Interviewer: What is the target, and what is its binding site like?

Designer: It is an acyl-CoA dehydrogenase family protein from Gammaproteobacteria, possibly a single domain of it. The site is mostly helical, with some loop residues, and mixes nonpolar and charged side chains.

Interviewer: The target sequence is: ISAVSVGAAERMLDDALRYAVERKQFGQPIASFQLIQAMLADSKAEIYAAKCMVLDAARRRDQGENISTEASCSKMFATEMCGRVADRCVQIH

The starting design, an 88-residue minibinder, is: SKEAEKRAQERRKLIGEAHALKGFLRKLKRSARQYKRDLRRAKRLRKRAGGKEREDLDQEVRSLKRKIRATKRYIRIVRAAREEAASA

The two are predicted to dock like this:
Amino acid sequence: ISAVSVGAAERMLDDALRYAVERKQFGQPIASFQLIQAMLADSKAEIYAAKCMVLDAARRRDQGENISTEASCSKMFATEMCGRVADRCVQIH
Amino acid sequence: SKEAEKRAQERRKLIGEAHALKGFLRKLKRSARQYKRDLRRAKRLRKRAGGKEREDLDQEVRSLKRKIRATKRYIRIVRAAREEAASA
Repeated sequence: ISAVSVGAAERMLDDALRYAVERKQFGQPIASFQLIQAMLADSKAEIYAAKCMVLDAARRRDQGENISTEASCSKMFATEMCGRVADRCVQIH
Repeated sequence: SKEAEKRAQERRKLIGEAHALKGFLRKLKRSARQYKRDLRRAKRLRKRAGGKEREDLDQEVRSLKRKIRATKRYIRIVRAAREEAASA
């Protein structure tokens, strides 16, 4: 089971990372600047967290647990995280 | 069956994601419109500017163009994800 929001966020982060490595300012890729690194790292961490939530909910369901709360938490976090990742990725450009 | 229940539950979850992504898609479209307005303003100011001010506005114009293009790409990505979720 996967959240399509996680996949969308991954594609946006990949786009921003490619830009950050290719774009140079002050003689170096902008990926080397701390502010850009922070936005990329925050995005990667939140995507990882959303993946963990989705996988944990799926594992618990396969074990027969009621996962109503976990599924709702995962959905809300992943969709809101997708928005934050998009904002950072646009800002990196 | 347990497989059918699992599929129905997954379908409901994906529909919920599709609804949430619709709101986000509207936000992205609003952002694109705002960037376009900012671009038009920056271009107007650039016409009257000279020297360093004009150079700064040139950079802003290029940056806004990049952000508009990125936002359009992300609109396509989010729209595709929403359609995938809605087609469950």

What kind of evidence do we have?

Designer: Every structure and outcome here is a computed prediction, untested by experiment. The binder meets the target with two helices. Each step makes one or more swaps in the parent, meaning the best binder so far, and is judged against it.

Interviewer: Following K13D, how does the binder compare with the starting design?

Designer: It is predicted to bind better. On helix 1, the lysine only grazes target I1, A71 and K75, and the aspartate stays in light contact with I1 and K75. A negative charge plausibly suits that target lysine better than a positive one. Binder E17 also gains a hydrogen bond to target S2, although it stops packing against target K75, and binder K67 loses its packing with target Q91. K13D is carried forward.

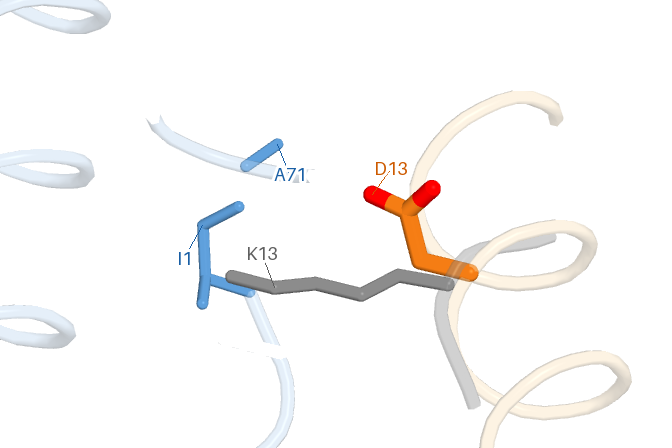
K13D beside target I1 and A71, with the old side chain in gray, the new one in orange and target residues in blue. Only one of the repeated predictions is pictured each time, with dashes for its possible hydrogen bonds; the text counts only contacts that most of the models share.

Interviewer: Tell me whether E17Y compromises binding.

Designer: Yes, predicted binding is severely compromised. This helix 1 glutamate hydrogen-bonds to target S2 and S5, including the S5 backbone, and rests against target V4. With tyrosine, the binder cannot be placed reliably. A bulky neutral ring probably cannot reproduce the carboxylate's hydrogen bonds, and E17 stays.

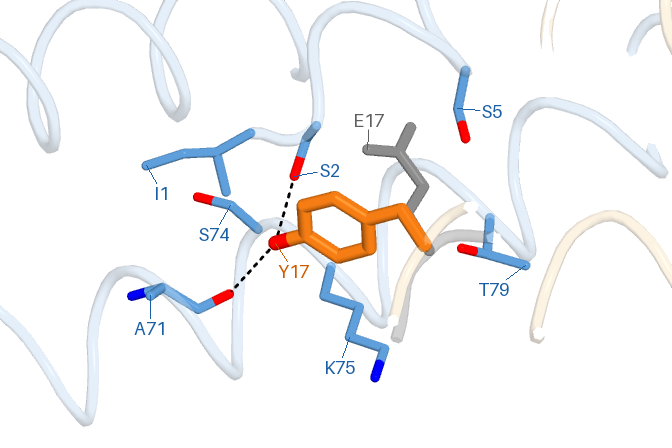
E17Y among target residues including S2, S5, K75 and T79.

Interviewer: Would you expect A81S to help the binder engage the target?

Designer: No, it should hinder engagement greatly. The helix 2 alanine sits against target V4. Serine trades that contact for a hydrogen bond to target R11, while binder L14 loses its packing and binder E17 its hydrogen bond with target S2. The new polar contact apparently does not repay those losses, so alanine remains.

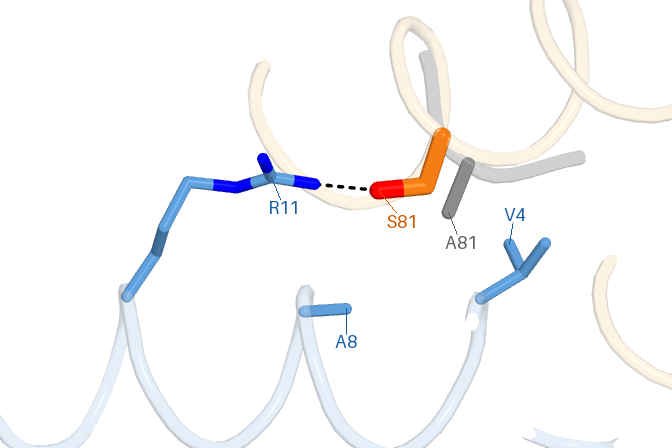
A81S with target V4, A8 and R11.

Interviewer: If we introduce L21I, should the binder improve?

Designer: No, expect a steep decline. The helix 1 leucine just brushes target V4 and S5. Isoleucine packs against V4, but binder A81 loses its own contact there, and binder L14 and E17 again lose their interactions with target S2. Branching next to the backbone may shift how the helices sit. The parent keeps leucine.

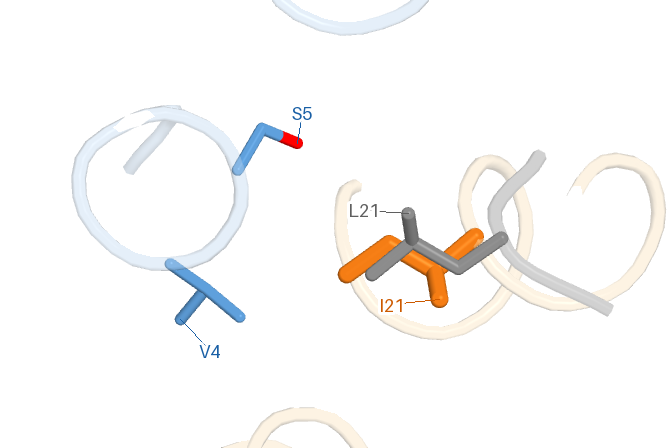
L21I next to target V4 and S5.

Interviewer: Does F24L make the binder stick better?

Designer: Yes, it improves predicted binding. The helix 1 phenylalanine lies over target C82, G83 and A86, whereas leucine covers only C82 and G83. Elsewhere, binder E17 now meets target T79, binder V78 meets target M12, and binder K27 forms a salt bridge with target D87. The smaller side chain may let both helices settle against the target. F24L joins the parent.

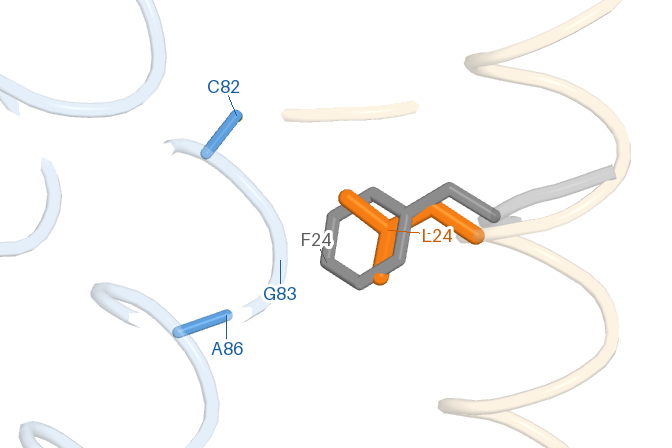
F24L with target C82, G83 and A86.

Interviewer: A quick check on K6G/E10R/R66S/Y74T: gain, loss or wash?

Designer: A large predicted loss. On helix 1, glycine gives up the lysine's salt bridge with target D62, and E10R replaces a salt bridge to target R61 with like charges close together. On helix 2, S66 keeps a hydrogen bond to target Y19 but loses the packing there and the bond to the target H93 backbone. T74 touches target M12 and A86, without the tyrosine's contacts to target D15, C89 and V90. Any of these could contribute, and none of the swaps is kept.

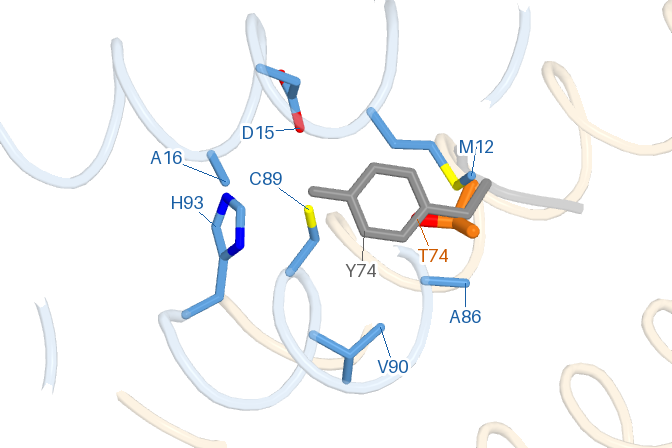
Y74T among target residues including M12, D15, A86, C89 and V90.

Interviewer: After A20L/L28M/T71L/E84I, how does binding compare with the parent's?

Designer: It is modelled as better. On helix 1, alanine 20 reaches only target T79, while leucine extends to target K75 and M76 too. Binder M28, like the leucine before it, hardly reaches target A86. On helix 2, L71 turns a glancing contact with target V90 into real packing, and I84 puts a nonpolar side chain against target V4 in place of a charged one. Binder L21 also gains contact with target T79, though binder K27 loses its salt bridge. Better hydrophobic coverage is a likely reason, but no single swap can take the credit. All four are carried forward.

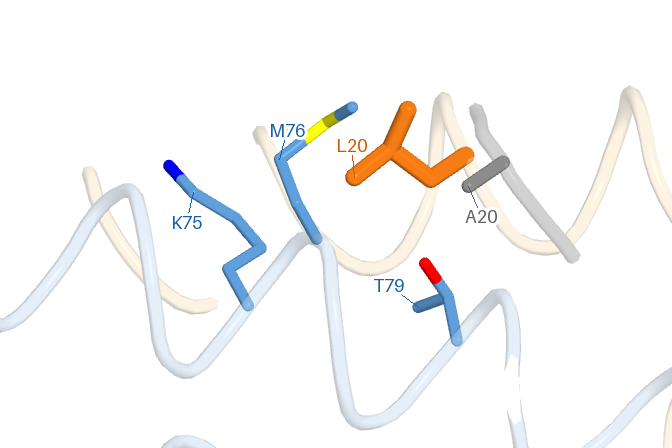
A20L with target K75, M76 and T79.

Interviewer: Does Q9F/E10L/K67D/L71E compromise binding or not?

Designer: It does, badly, in the prediction. In the parent, Q9 and E10 on helix 1 only skim the target. On helix 2, K67 lies along target V90, Q91 and H93 and bonds to the H93 backbone, while binder L71 covers V90. The variant has no dependable bound arrangement, so its contacts cannot explain the result. Acidic side chains may be poor partners for that valine. The parent is unchanged.

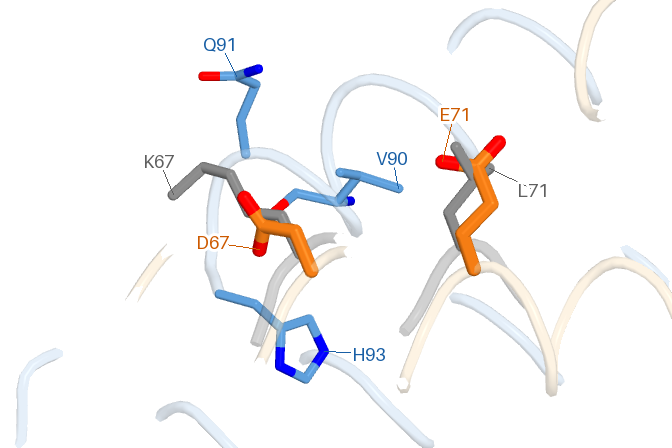
K67D/L71E laid onto the parent's pose, with target V90, Q91 and H93.

Interviewer: Should Y35Q/K67L/A70L/I77L help engagement?

Designer: No, it is expected to hinder it severely. The parent's Y35, on helix 1, touches target V90 and hydrogen-bonds to target Q91. On helix 2, binder K67 and A70 meet target H93, and binder I77 fits against target A8, R11 and M12. How the variant would sit is uncertain, so the cause is unresolved, and these swaps are dropped.

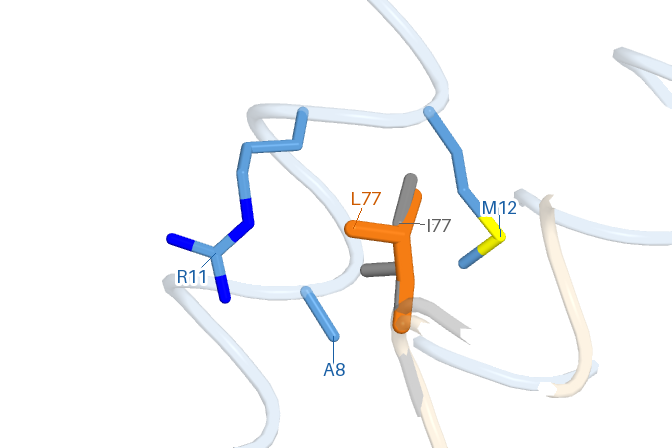
I77L with target A8, R11 and M12.

Interviewer: With R73K, should we expect an improvement?

Designer: No, expect no meaningful change. Lysine preserves this helix 2 position's salt bridge with target D15 and also packs against it. Binder R66 loses packing with target Y19, and binder Y74 a hydrogen bond to target H93, at no evident net cost. Either positive side chain seems to serve, and the parent retains arginine.

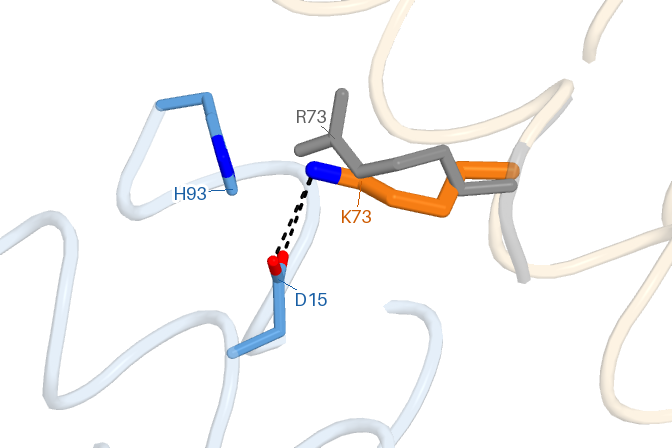
R73K near target D15 and H93.

Interviewer: Does L21Q give a better hold on the target?

Designer: No, it makes predicted binding worse. The leucine, which in this parent rests on target T79, gives way to a glutamine that hydrogen-bonds to target S5. Together with L21I, this step suggests that both leucine's shape and its nonpolar character matter here. Leucine stays.

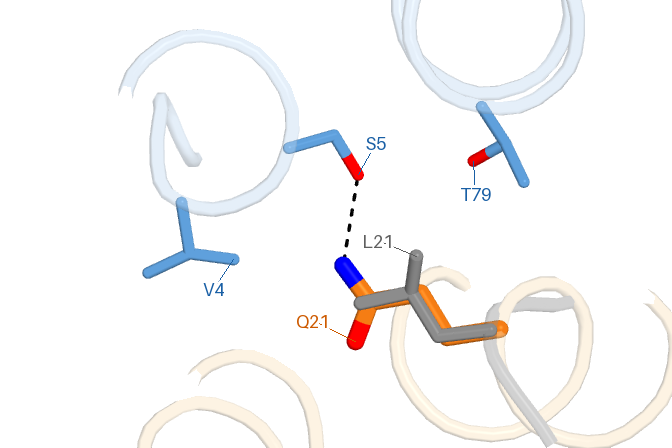
L21Q with target V4, S5 and T79.

Interviewer: Is L14D/L21V/R66N/A70L a gain, a loss or a wash?

Designer: A heavy loss, as computed. Binder position 14 stays at the fringe near target S2, and valine 21 loses leucine's packing with target T79. Binder N66 gives up arginine's hydrogen bonds to target Y19 and the H93 backbone. Binder L70 adds target V90 to its H93 contact, but its neighbors K67 and L71 stop packing against H93 and V90 respectively, which may reflect crowding. The effects cannot be separated, and the parent stands.

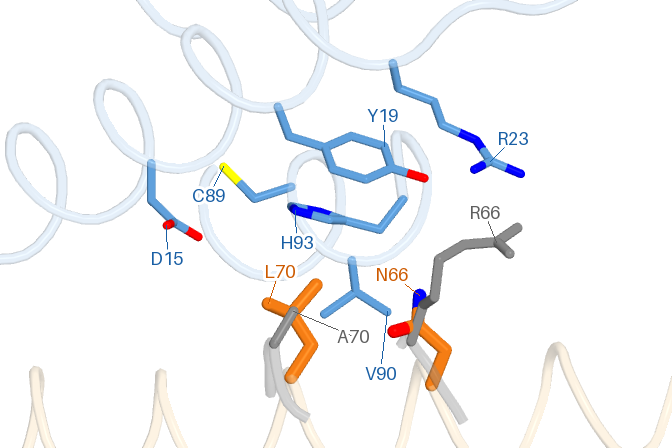
R66N/A70L among target residues including Y19, R23, V90 and H93.

Interviewer: How does E17S/L20A/S63R/A70L compare with the parent?

Designer: It is predicted to bind far worse. On helix 1, the swaps remove the glutamate bonded to target S5 and the leucine spanning target K75, M76 and T79. On helix 2, they enlarge two small residues near target H93. No trustworthy complex emerges, so lost contacts and crowding are only possible explanations. Nothing is carried forward.

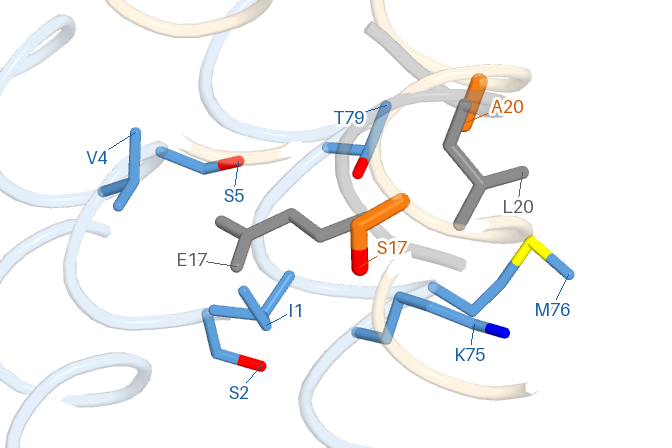
E17S/L20A with target residues including S2, V4, S5, K75, M76 and T79.

Interviewer: Tell me whether L24Q/Y35T/S63V/A70R compromises binding or strengthens it.

Designer: It sharply weakens modelled binding. Binder Q24 touches target T79 in place of C82 and G83, and binder T35 loses the tyrosine's contacts with target V90 and Q91. Binder position 63, already marginal, makes no lasting contact as valine. Binder R70 gains a hydrogen bond to target H93, but binder R66 and Y74 lose theirs, and binder K67 stops packing there. That looks like a poor trade, though the step does not isolate it. The swaps are set aside.

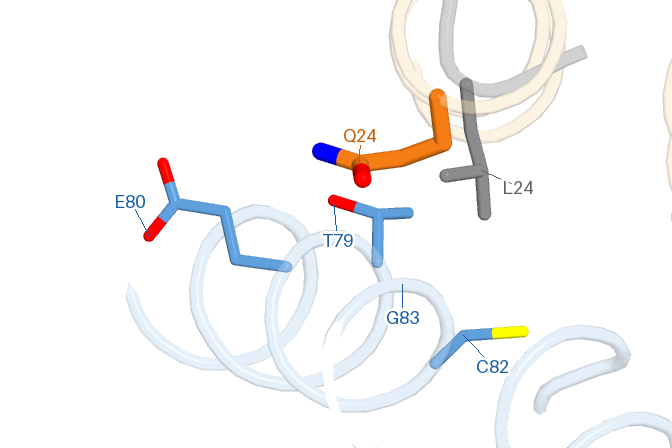
L24Q with target T79, E80, C82 and G83.

Interviewer: Would you expect Y35L to aid engagement?

Designer: No, predicted engagement seems unaffected. Leucine loses the hydrogen bond to target Q91 and only brushes target V90, so the tyrosine's contacts appear dispensable in this setting. With no clear gain, the parent keeps Y35.

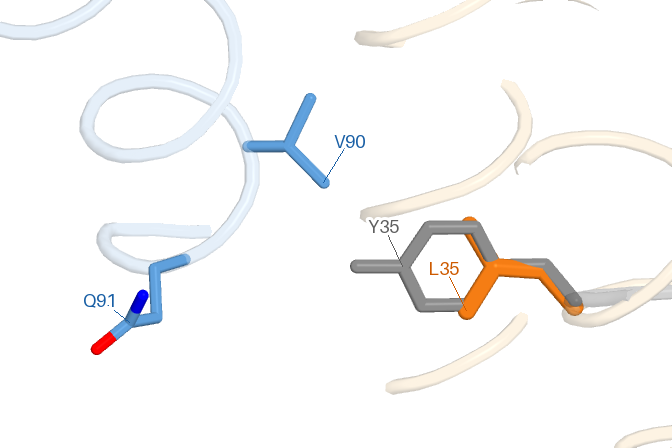
Y35L beside target V90 and Q91.

Interviewer: If we make the K67V swap, should binding improve?

Designer: No, expect a large decline. Valine still meets target V90 but loses the lysine's contacts with target Q91 and H93. Binder R66 and Y74 also lose their hydrogen bonds to H93, although binder R73 gains one. Lysine's reach and polar tip probably help organize this end of the interface, and it stays.

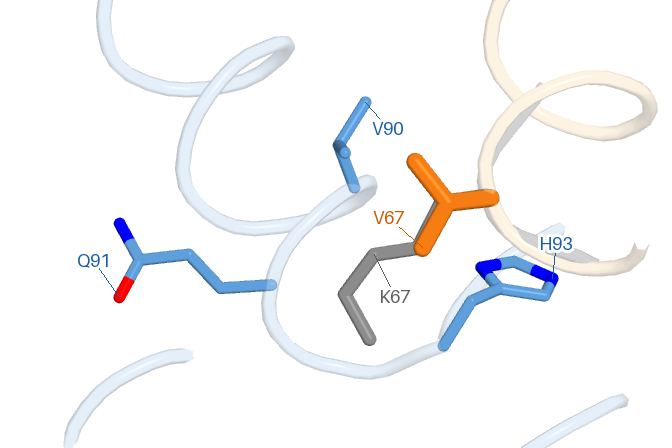
K67V with target V90, Q91 and H93.

Interviewer: Does L71V make the binder stick better?

Designer: No, computed binding stays roughly where it is. Valine packs against target V90 just as leucine does, suggesting that either nonpolar side chain suffices. Binder K6 comes near the like-charged target R61 with no obvious penalty. The parent keeps leucine.

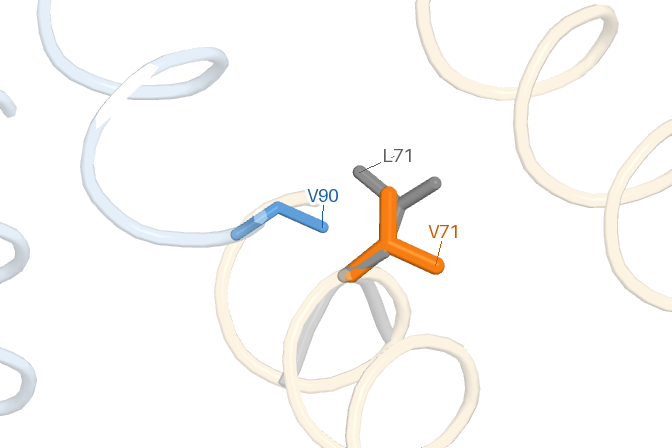
L71V beside target V90.

Interviewer: Which design is best overall?

Designer: The one carrying K13D/A20L/F24L/L28M/T71L/E84I. It is predicted to bind far better than the start, and its interface is modelled with confidence. Its sequence is: SKEAEKRAQERRDLIGEAHLLKGLLRKMKRSARQYKRDLRRAKRLRKRAGGKEREDLDQEVRSLKRKIRALKRYIRIVRAAREIAASA

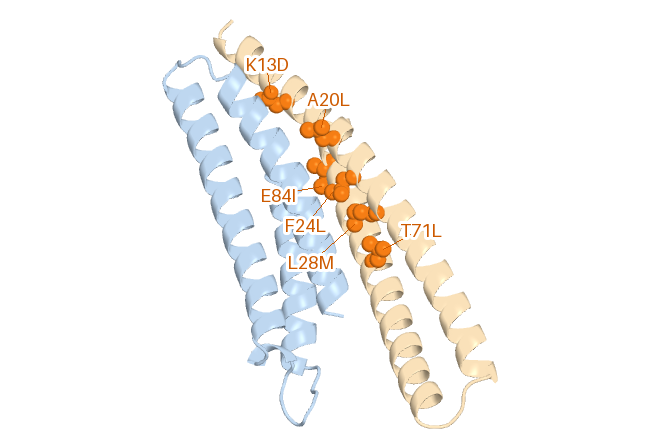
The whole final complex, with the target in pale blue, the binder in pale orange and side chains that differ from the start as orange spheres.

Interviewer: What does this target want from a binder?

Designer: On helix 1, the predictions favor aspartate over lysine at 13, near target K75, and glutamate at 17 to hydrogen-bond with target S5. They favor leucine at 21, against target T79, and at 24, over target C82 and G83. Leucine at 20 belongs to a favorable group of swaps, along with nonpolar side chains on helix 2 at 71 and 84, facing target V90 and V4.

Elsewhere on helix 2, they favor lysine at 67, reaching target H93, and alanine at 81, against target V4. The best design also has R66 on target Y19, Y74 spanning target M12, D15 and V90, and I77 against target A8, R11 and M12, though these positions change only alongside others. There is latitude for arginine or lysine at 73, opposite target D15, for leucine or valine at 71, and for tyrosine or leucine at 35.

The predictions argue against tyrosine at 17, isoleucine or glutamine at 21, valine at 67 and serine at 81. Enlarging binder A70 is also suspect, although that evidence comes only from combined swaps. Above all, they disfavor gaining a new contact at the expense of the existing ones around target S2, V4 and H93.